# Mutating a nanobody against a Streptomyces SMI1/KNR4 family protein

Our target was an SMI1/KNR4 family protein from Streptomyces, possibly a single domain of it: MTIDHVQDVISMLGPPQGAHADPEAWRTLEDRLGLRLPDSFKALTDMYAPVQLNEHLFLEHPATARWNLGASMDSTIAAFRRSRSAEREGHLFGGPDGLVPLLGTDRGEYLFFASGATSGGERLVASNGDEPVLYDYRVDFAEWLHRYLIGEPMFGPGSEAFYEGPVVLESMSLKEGDEVRVWYGPDRGM

Our starting nanobody, numbered sequentially along the chain like the target, was this: QVQLVESGGGSVQAGGSLRLSCAASGSTSRINDMGWYRQAPGKQRELVAAISRRGRTEYADFVKGRFTISRDNAKNTVYLQMNSLKPEDTAVYYCKANAPLDEGSFAFYAYWGQGTQVTVSS

Folding the sequences together gives this model.
Amino acid sequence: MTIDHVQDVISMLGPPQGAHADPEAWRTLEDRLGLRLPDSFKALTDMYAPVQLNEHLFLEHPATARWNLGASMDSTIAAFRRSRSAEREGHLFGGPDGLVPLLGTDRGEYLFFASGATSGGERLVASNGDEPVLYDYRVDFAEWLHRYLIGEPMFGPGSEAFYEGPVVLESMSLKEGDEVRVWYGPDRGM
Amino acid sequence: QVQLVESGGGSVQAGGSLRLSCAASGSTSRINDMGWYRQAPGKQRELVAAISRRGRTEYADFVKGRFTISRDNAKNTVYLQMNSLKPEDTAVYYCKANAPLDEGSFAFYAYWGQGTQVTVSS
């Protein structure tokens, strides 16, 4: 049987809440980026974003004015282009041949996407925010996220962090005064 | 701008205890995650413990059960209670605080303290 990592993530997060599916927003963003984003990333983002996972990881959406994925991508790309360590490692940030950030954490961790158009394969590239080193993960986004949610080291070696109890989800307020919802995924056992 | 100042380091015999403190000053209303990291000579800096704004804690596997992180938001201070210390815990311990670049972005800056030495002798 083919492993369905999108369903694995849904099992961890519960039924989609507050979905913002918007094919035109994705097309506009992809046209601006000059590449196509992973299908599983777009699907899971449409299902849950904007959402904060385990109080640290932000999944944002291209169609919302606040917590806007495109705006966060621009800010992150600009920050990494100014970094001397990025030049030393030879990585490009932004553009069809460069690394494009998909998400970040309030620890300064980032997950980038490389389309592989010129390198022969798609990959995910993580920064742990503490070192100038980037870590390759040759898995699709749904698998990456599932492994992150079950506590694997998805921001490089030694980055595993395990919260006792279930995954915590928090809806992110789209305007001042909006109700913020918090809910919990399945008990992971300790 | 956020400034972090660690205190409470020092020398202790194996099995002993120390309590580290890290006081944040400056524009502290934007601080989200706070934590403790350590770096032994010749090794990479590694997470010890982190605590979210709401108090959810996270511990590295190697210190779970021996150390406790706590936070006093009124004082903008994070603590690390270190019990049952081992010589392997000898390192410089750094406080880290994270604050967003701007509202509504997943881009965050990390602010680091100067570090405090912890030495555990056998």
């Amino acid at each position: 049987m083919t492993i369905d990592h999108v369903q694995d993530v849904i099992s961890m997060l519960g039924p989609p809440q507050g979905a913002h599916a918007d094919p035109e927003a994705w097309r506009t963003l992809e046209d601006r980026l000059g590449l196509r984003l992973p299908d599983s990333f777009k699907a899971l983002t449409d299902m849950y974003a904007p959402v904060q996972l385990n109080e640290h990881l932000f999944l944002e959406h291209p169609a919302t004015a606040r917590w806007n994925l495109g705006a966060s991508m621009d800010s992150t790309i600009a920050a990494f282009r100014r970094s001397r360590s990025a030049e030393r490692e030879g990585h490009l940030f932004g553009g069809p041949d460069g690394l494009v950030p998909l998400l970040g954490t309030d620890r300064g961790e980032y997950l980038f996407f490389a389309s592989g158009a010129t390198s022969g394969g798609e990959r995910l590239v993580a920064s742990n925010g503490d070192e100038p080193v980037l870590y390759d993960y040759r898995v699709d986004f749904a698998e990456w996220l599932h492994r992150y949610l079950i506590g694997e080291p998805m921001f490089g070696p030694g980055s595993e962090a395990f919260y006792e109890g279930p995954v915590v989800l928090e809806s992110m307020s789209l305007k001042e005064g909006d109700e913020v919802r918090v809910w919990y995924g399945p008990d992971r056992g300790m | 701008q956020v400034q972090l100042v660690e205190s409470g380091g020092g020398s202790v015999q194996a099995g002993g205890s120390l309590r580290l403190s890290c006081a944040a000053s400056g524009s502290t209303s934007r601080i989200n995650d706070m934590g403790w990291y350590r770096q032994a000579p010749g090794k990479q800096r590694e997470l010890v413990a982190a605590i979210s704004r709401r108090g959810r804690t996270e511990y590295a596997d190697f210190v779970k059960g021996r150390f406790t992180i706590s936070r006093d938001n009124a004082k903008n201070t994070v603590y690390l209670q270190m019990n049952s210390l081992k010589p392997e815990d000898t390192a410089v311990y750094y406080c880290k605080a994270n604050a967003p670049l701007d509202e509504g972005s997943f881009a965050f800056y990390a602010y680091w303290g100067q570090g405090t030495q912890v030495t555990v002798s056998s």

Every structure and every change in binding you will meet here was computed, and none was measured.

## Ala50Glu

Let's begin in the nanobody's CDR2, where Ala50Glu decreased predicted affinity. In the parent, by which I mean the best design so far, this alanine just grazed the target's Arg107. You might have expected a glutamate to pair with that arginine, but the variant could not be placed on the target with confidence. Perhaps there was too little room for a longer, charged side chain.

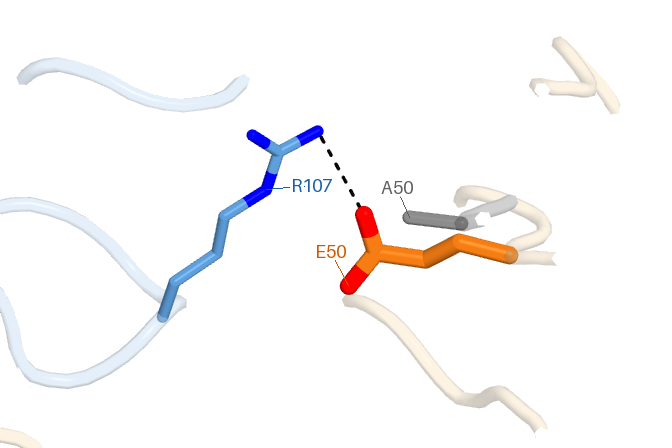
Ala50Glu beside the target's Arg107, with the old side chain in gray, the new one in orange and target residues in blue. These views use one predicted model apiece and draw its polar contacts as dashes; some don't hold up in repeat predictions, and the text doesn't count them.

## Arg56Trp

A little further along CDR2, Arg56Trp was predicted to weaken binding. The arginine had rested against the target's Glu55 and Tyr163, and with tryptophan no reliable complex emerged. My reading is that a flexible, positive side chain suited this acidic neighborhood better than a rigid, neutral ring did.

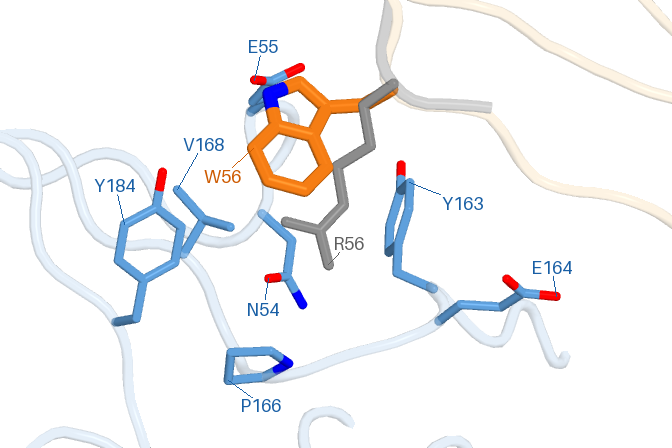
Arg56Trp, laid onto the parent's pose, near the target's Glu55, Tyr163, Glu164 and Pro166.

## Lys96Gln

In CDR3, Lys96Gln was predicted to be damaging. Consider what the lysine had been doing: it formed a salt bridge with the target's Asp130 and a hydrogen bond to the backbone of the target's Arg107. Glutamine can donate hydrogen bonds, but it is shorter and uncharged. The variant's pose was uncertain, so the lost charge pair is only a likely explanation.

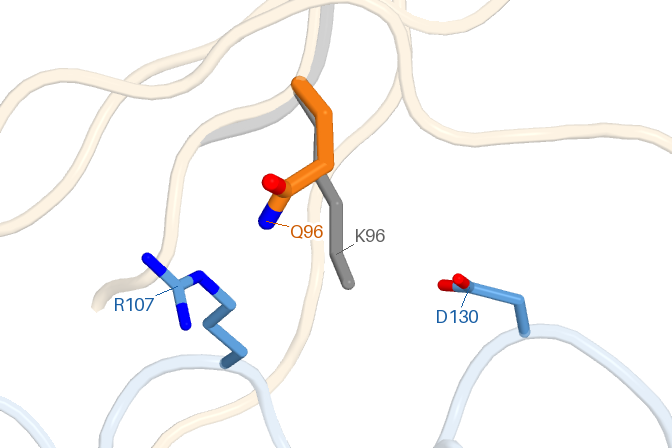
Lys96Gln, overlaid on the parent's pose, with the target's Arg107 and Asp130.

## Asn98Glu

With Asn98Glu, also in CDR3, predicted affinity decreased sharply. The asparagine had nestled against the target's Asp106 and Arg107 and hydrogen-bonded to the backbone of Asp106. There was no trustworthy pose to inspect afterwards. Still, glutamate is longer, lacks the amide donor and would bring a negative charge close to that aspartate, and any of these could have hurt.

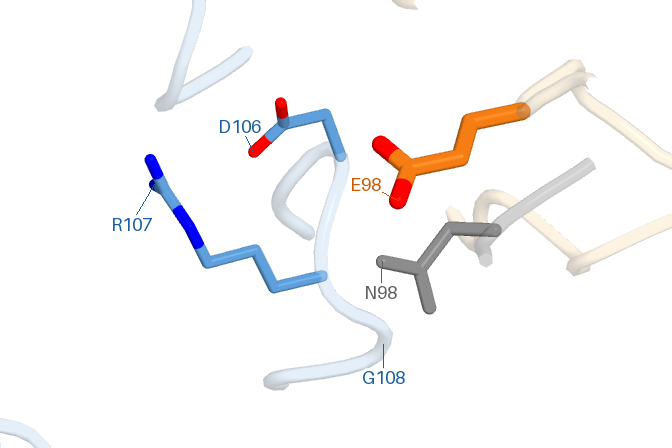
Asn98Glu next to the target's Asp106, Arg107 and Gly108.

## Arg56Leu and Gly104Leu

Next came Arg56Leu in CDR2 with Gly104Leu in CDR3, a pair predicted to weaken binding. The arginine had lain against the target's Glu55 and Tyr163, while the glycine had only skimmed the target's Glu60, Trp67, Asn68 and Ser72. The variant found no convincing placement. Removing the arginine again is a plausible cause, but we cannot separate the effects of the two leucines.

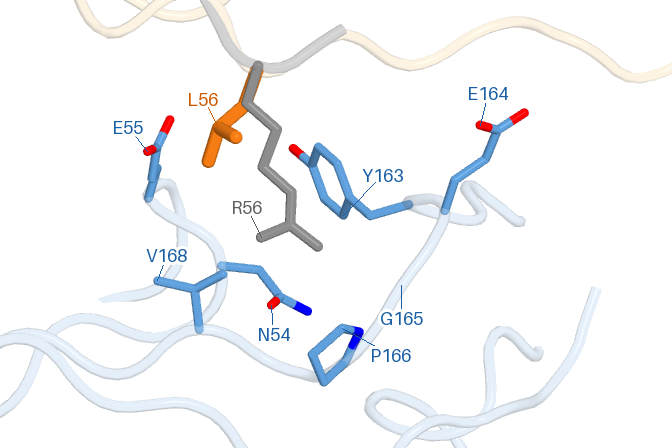
Arg56Leu, superimposed on the parent's pose, among the target's Glu55, Tyr163, Pro166 and Val168.

## Arg56Val and Ala107Gln

Combining Arg56Val with Ala107Gln, in CDR3, was predicted to be severely damaging. Valine offered neither the reach nor the charge of the arginine beside the target's Glu55 and Tyr163. Glutamine put a polar group where alanine had lightly touched the target's Thr76 and Tyr110. With the binding mode unresolved, either could have been responsible. Notice, though, that every variant lacking Arg56 had fallen behind the parent.

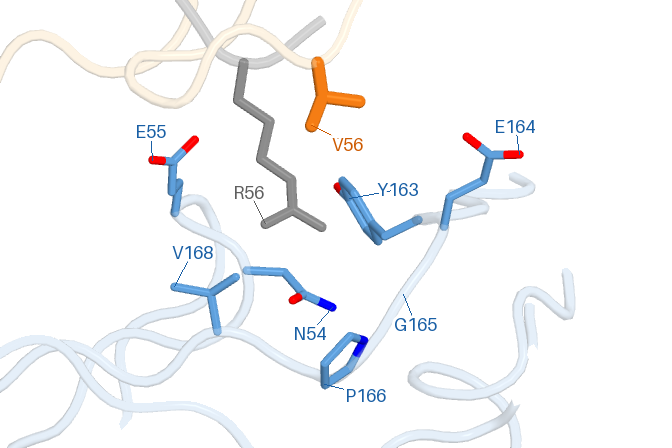
Arg56Val with the target's Glu55, Tyr163 and neighboring residues.

## Phe106Tyr

What about adding a single hydroxyl in CDR3? Phe106Tyr decreased predicted affinity. The phenylalanine had sat in a pocket formed by the target's Phe58, Glu60, Leu69, Ser72, Tyr110 and the strand from Pro101 to Gly104, with its backbone hydrogen-bonded to Glu60 and Ser72. The tyrosine variant could not be positioned reliably. I would infer a snug, largely nonpolar pocket with no space or partner for the hydroxyl.

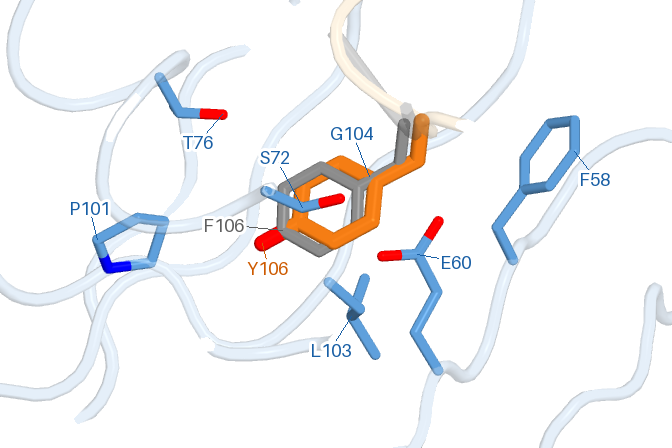
Phe106Tyr surrounded by the target's Phe58, Glu60, Ser72, Pro101 and Leu103.

## Glu103Phe

Elsewhere in the same loop, Glu103Phe was predicted to weaken binding. The glutamate had made a salt bridge with the target's Arg66, which phenylalanine cannot do. The modelled complex was too doubtful to interpret, so the cost could have come from the missing charge or from a bulky, greasy ring at a polar spot.

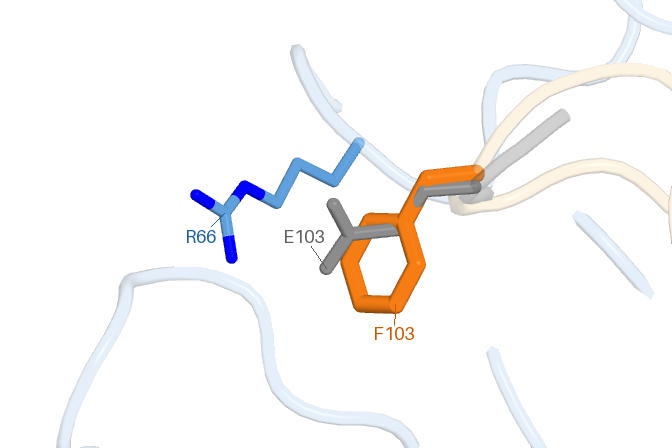
Glu103Phe and the target's Arg66.

## Ser105Asn

Predicted affinity also decreased with Ser105Asn. This CDR3 serine had made only glancing contact with the target's Glu60, Trp67, Ser72 and Ser75, and the variant gave no dependable pose. Such light contacts do not explain the result, although a larger side chain may have crowded the loop right beside the nanobody's Phe106.

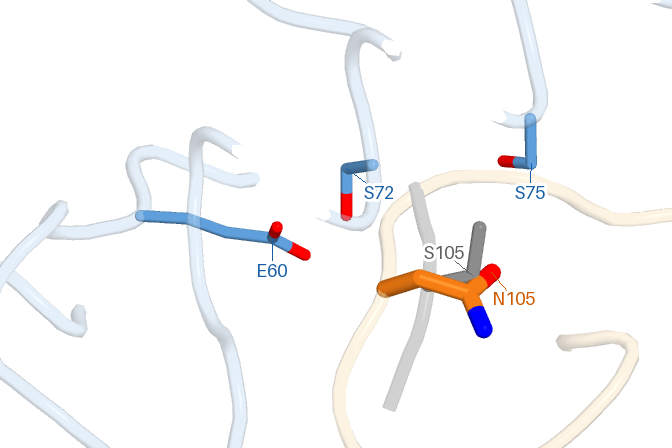
Ser105Asn near the target's Glu60, Ser72 and Ser75.

## Gly104Tyr

One residue earlier, Gly104Tyr increased predicted affinity. Where glycine had hardly engaged the target, tyrosine lay against the target's Arg66 and Trp67, hydrogen-bonded to Arg66 and made a backbone-to-backbone hydrogen bond with Trp67. An aromatic ring with a polar tip seemed well matched to an arginine and a tryptophan.

There was a trade, however. The nanobody's Glu103 lost its salt bridge to Arg66, and its Asn98 lost the hydrogen bond to the backbone of the target's Asp106, so neither bond was indispensable. This variant became the parent.

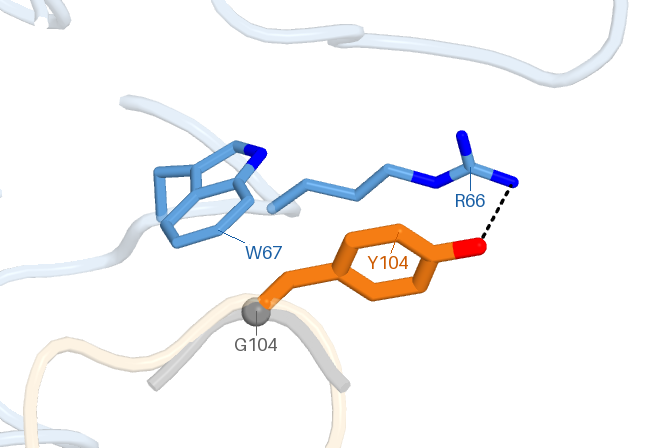
Gly104Tyr alongside the target's Arg66 and Trp67.

## Phe106Ser

Back at the pocket, Phe106Ser was predicted to be damaging. Serine still touched the target's Phe58 and Glu60, and it hydrogen-bonded to Glu60 through both backbone and side chain. But the rest of the ring's packing disappeared, along with the backbone bond to the target's Ser72. Elsewhere, the nanobody's Tyr104 lost its hydrogen bond to the target's Arg66, while its Tyr37 gained one to the target's Asp130. Apparently new polar bonds could not pay for a vacated pocket.

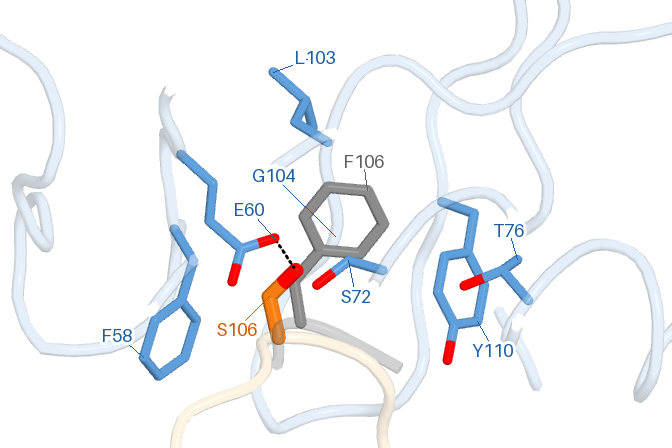
Phe106Ser among the target's Phe58, Glu60, Ser72, Leu103 and Tyr110.

## Glu58Asp and Asn98Gln

Glu58Asp in CDR2 and Asn98Gln in CDR3 together brought a large decrease in predicted affinity. Yet the aspartate kept the glutamate's salt bridge to the target's Arg107. The glutamine, like the asparagine, leaned on the target's Asp106 and Arg107, and it even added a hydrogen bond to the backbone of Arg107. These contacts do not account for the drop, and neither mutation was tried alone. Chemically conservative swaps, you see, can still be costly.

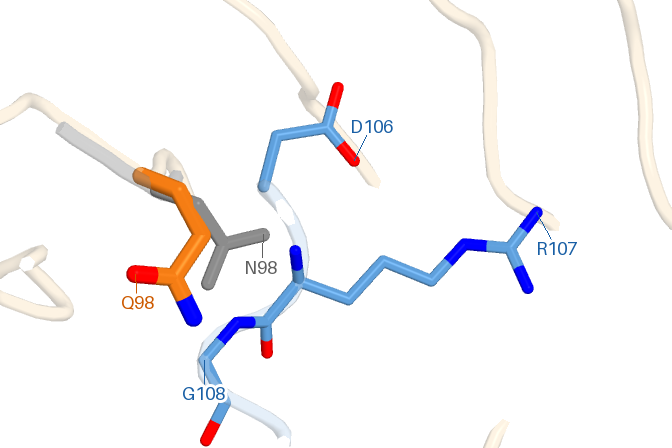
Asn98Gln with the target's Asp106, Arg107 and Gly108.

## Ala107Leu

In CDR3, Ala107Leu was predicted to be advantageous. Alanine had scarcely reached the target's Ser75, Thr76 and Tyr110. Leucine settled against all of them and extended to the target's Ala79, so it probably helped by covering an underused patch of helix with nonpolar surface. Remember that glutamine here had appeared only alongside Arg56Val, so we cannot compare the two cleanly. The leucine joined Tyr104 in the new parent.

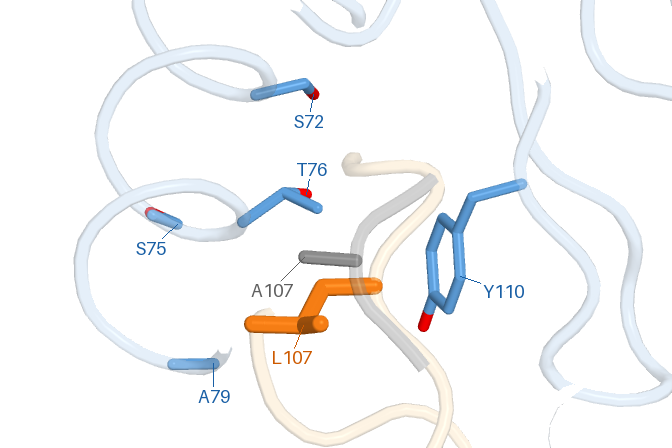
Ala107Leu beside the target's Ser75, Thr76, Ala79 and Tyr110.

## Ser105Gly

Ser105Gly left predicted affinity essentially unchanged. In this parent the serine rested on the target's Ser72, whereas glycine merely brushed that residue and the target's Glu60 and Trp67. Taken with the asparagine result, this suggested that being small mattered more here than having a hydroxyl. The parent kept its serine.

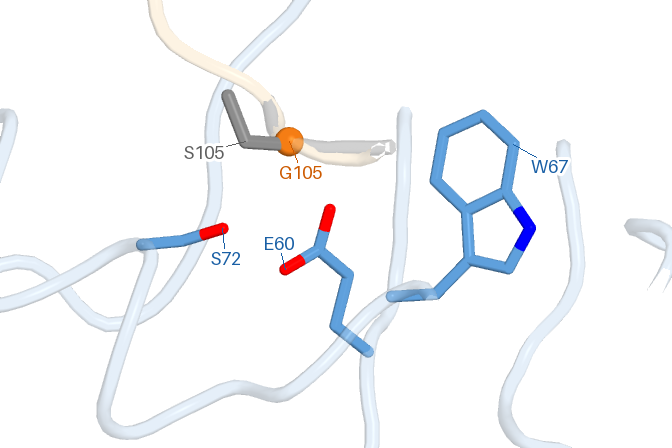
Ser105Gly near the target's Glu60, Trp67 and Ser72.

## Asp102Glu

Lengthening an acidic side chain in CDR3, Asp102Glu was predicted to be tolerated, with no clear gain or loss. Aspartate and glutamate each hydrogen-bonded to the target's Ser75, so the extra methylene seemed to make little difference. The mutation was not carried forward.

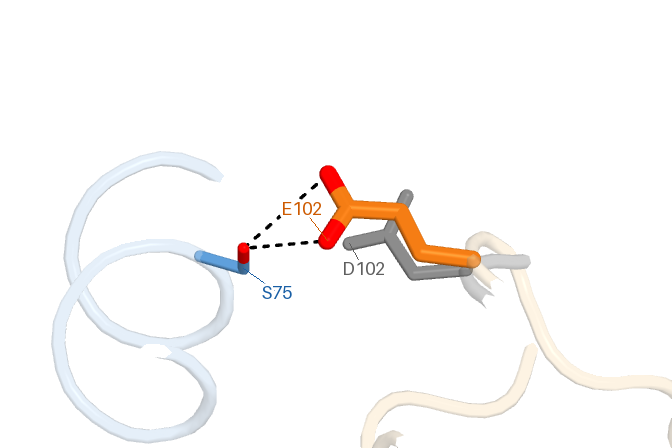
Asp102Glu and the target's Ser75.

## Asp33Ala and Glu58Ser

Asp33Ala in CDR1, paired with Glu58Ser in CDR2, was predicted to strengthen binding greatly. The aspartate had touched the target's His56 and formed a salt bridge with its Arg107, but had also sat close to the like charge of its Asp106. Alanine fitted against Asp106 and Arg107 without that repulsion. The glutamate had made its own salt bridge to Arg107, touched the target's Ala161 and hydrogen-bonded to its Tyr163. Serine instead lay against the target's Phe162.

Around them, the nanobody's Tyr37 gained packing and a hydrogen bond with the target's Asp130, its Ser52 met the target's Tyr163, and its Asn32 left the target's Asp106. So salt bridges were given up and the design improved. Relieved repulsion and a closer fit of small side chains are both plausible reasons, but the credit belongs to the pair, and both mutations were kept.

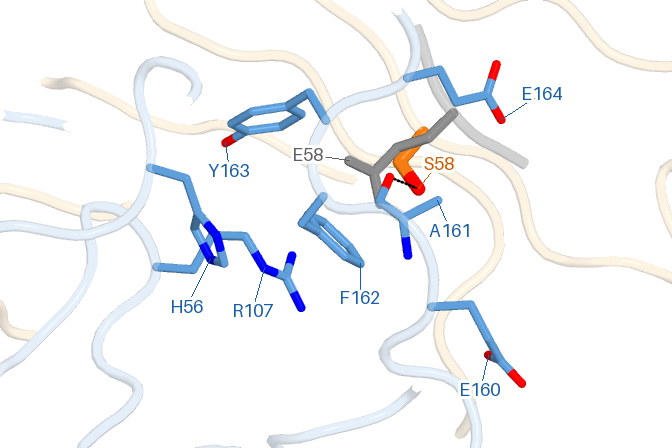
Glu58Ser with the target's Arg107, Ala161, Phe162 and Tyr163.

## What this target wants from a binder

The best design carried Asp33Ala, Glu58Ser, Gly104Tyr and Ala107Leu. Its interface was modelled with confidence, and its predicted affinity was far higher than that of the starting nanobody.

Here is its sequence: QVQLVESGGGSVQAGGSLRLSCAASGSTSRINAMGWYRQAPGKQRELVAAISRRGRTSYADFVKGRFTISRDNAKNTVYLQMNSLKPEDTAVYYCKANAPLDEYSFLFYAYWGQGTQVTVSS

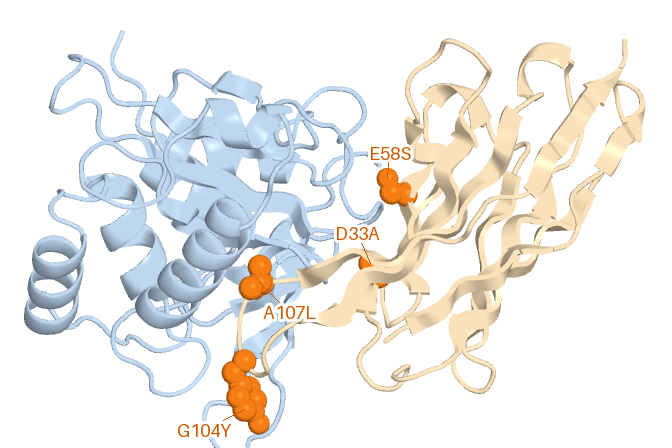
The final complex, with the target in pale blue, the nanobody in pale orange and the side chains that differ from the start as orange spheres.

So what should you take away? The predictions favored a CDR3 built around Phe106, filling the pocket by the target's Phe58, Leu69 and Leu103. Around that anchor they favored tyrosine at 104 against the target's Arg66 and Trp67, a small residue at 105, and leucine at 107 on the target's helix. The nanobody's Phe108, never varied, added packing on the target's Phe58 and a backbone bond to its Tyr110.

On the polar side, they favored keeping the nanobody's Lys96 opposite the target's Asp130, its Asn98 against the target's Asp106 and Arg107, and its Arg56 along the target's Glu55 and Tyr163. Small, neutral side chains were preferred at 50 and, as a pair, at 33 and 58.

The predictions argued against adding a hydroxyl to Phe106 or shrinking it to serine, and against hydrophobic replacements for Arg56 or phenylalanine at 103. Above all, be wary of adding acidic residues just because the target's Arg107 is nearby: Asp106 sits right beside it, and the best predicted design had shed acids there.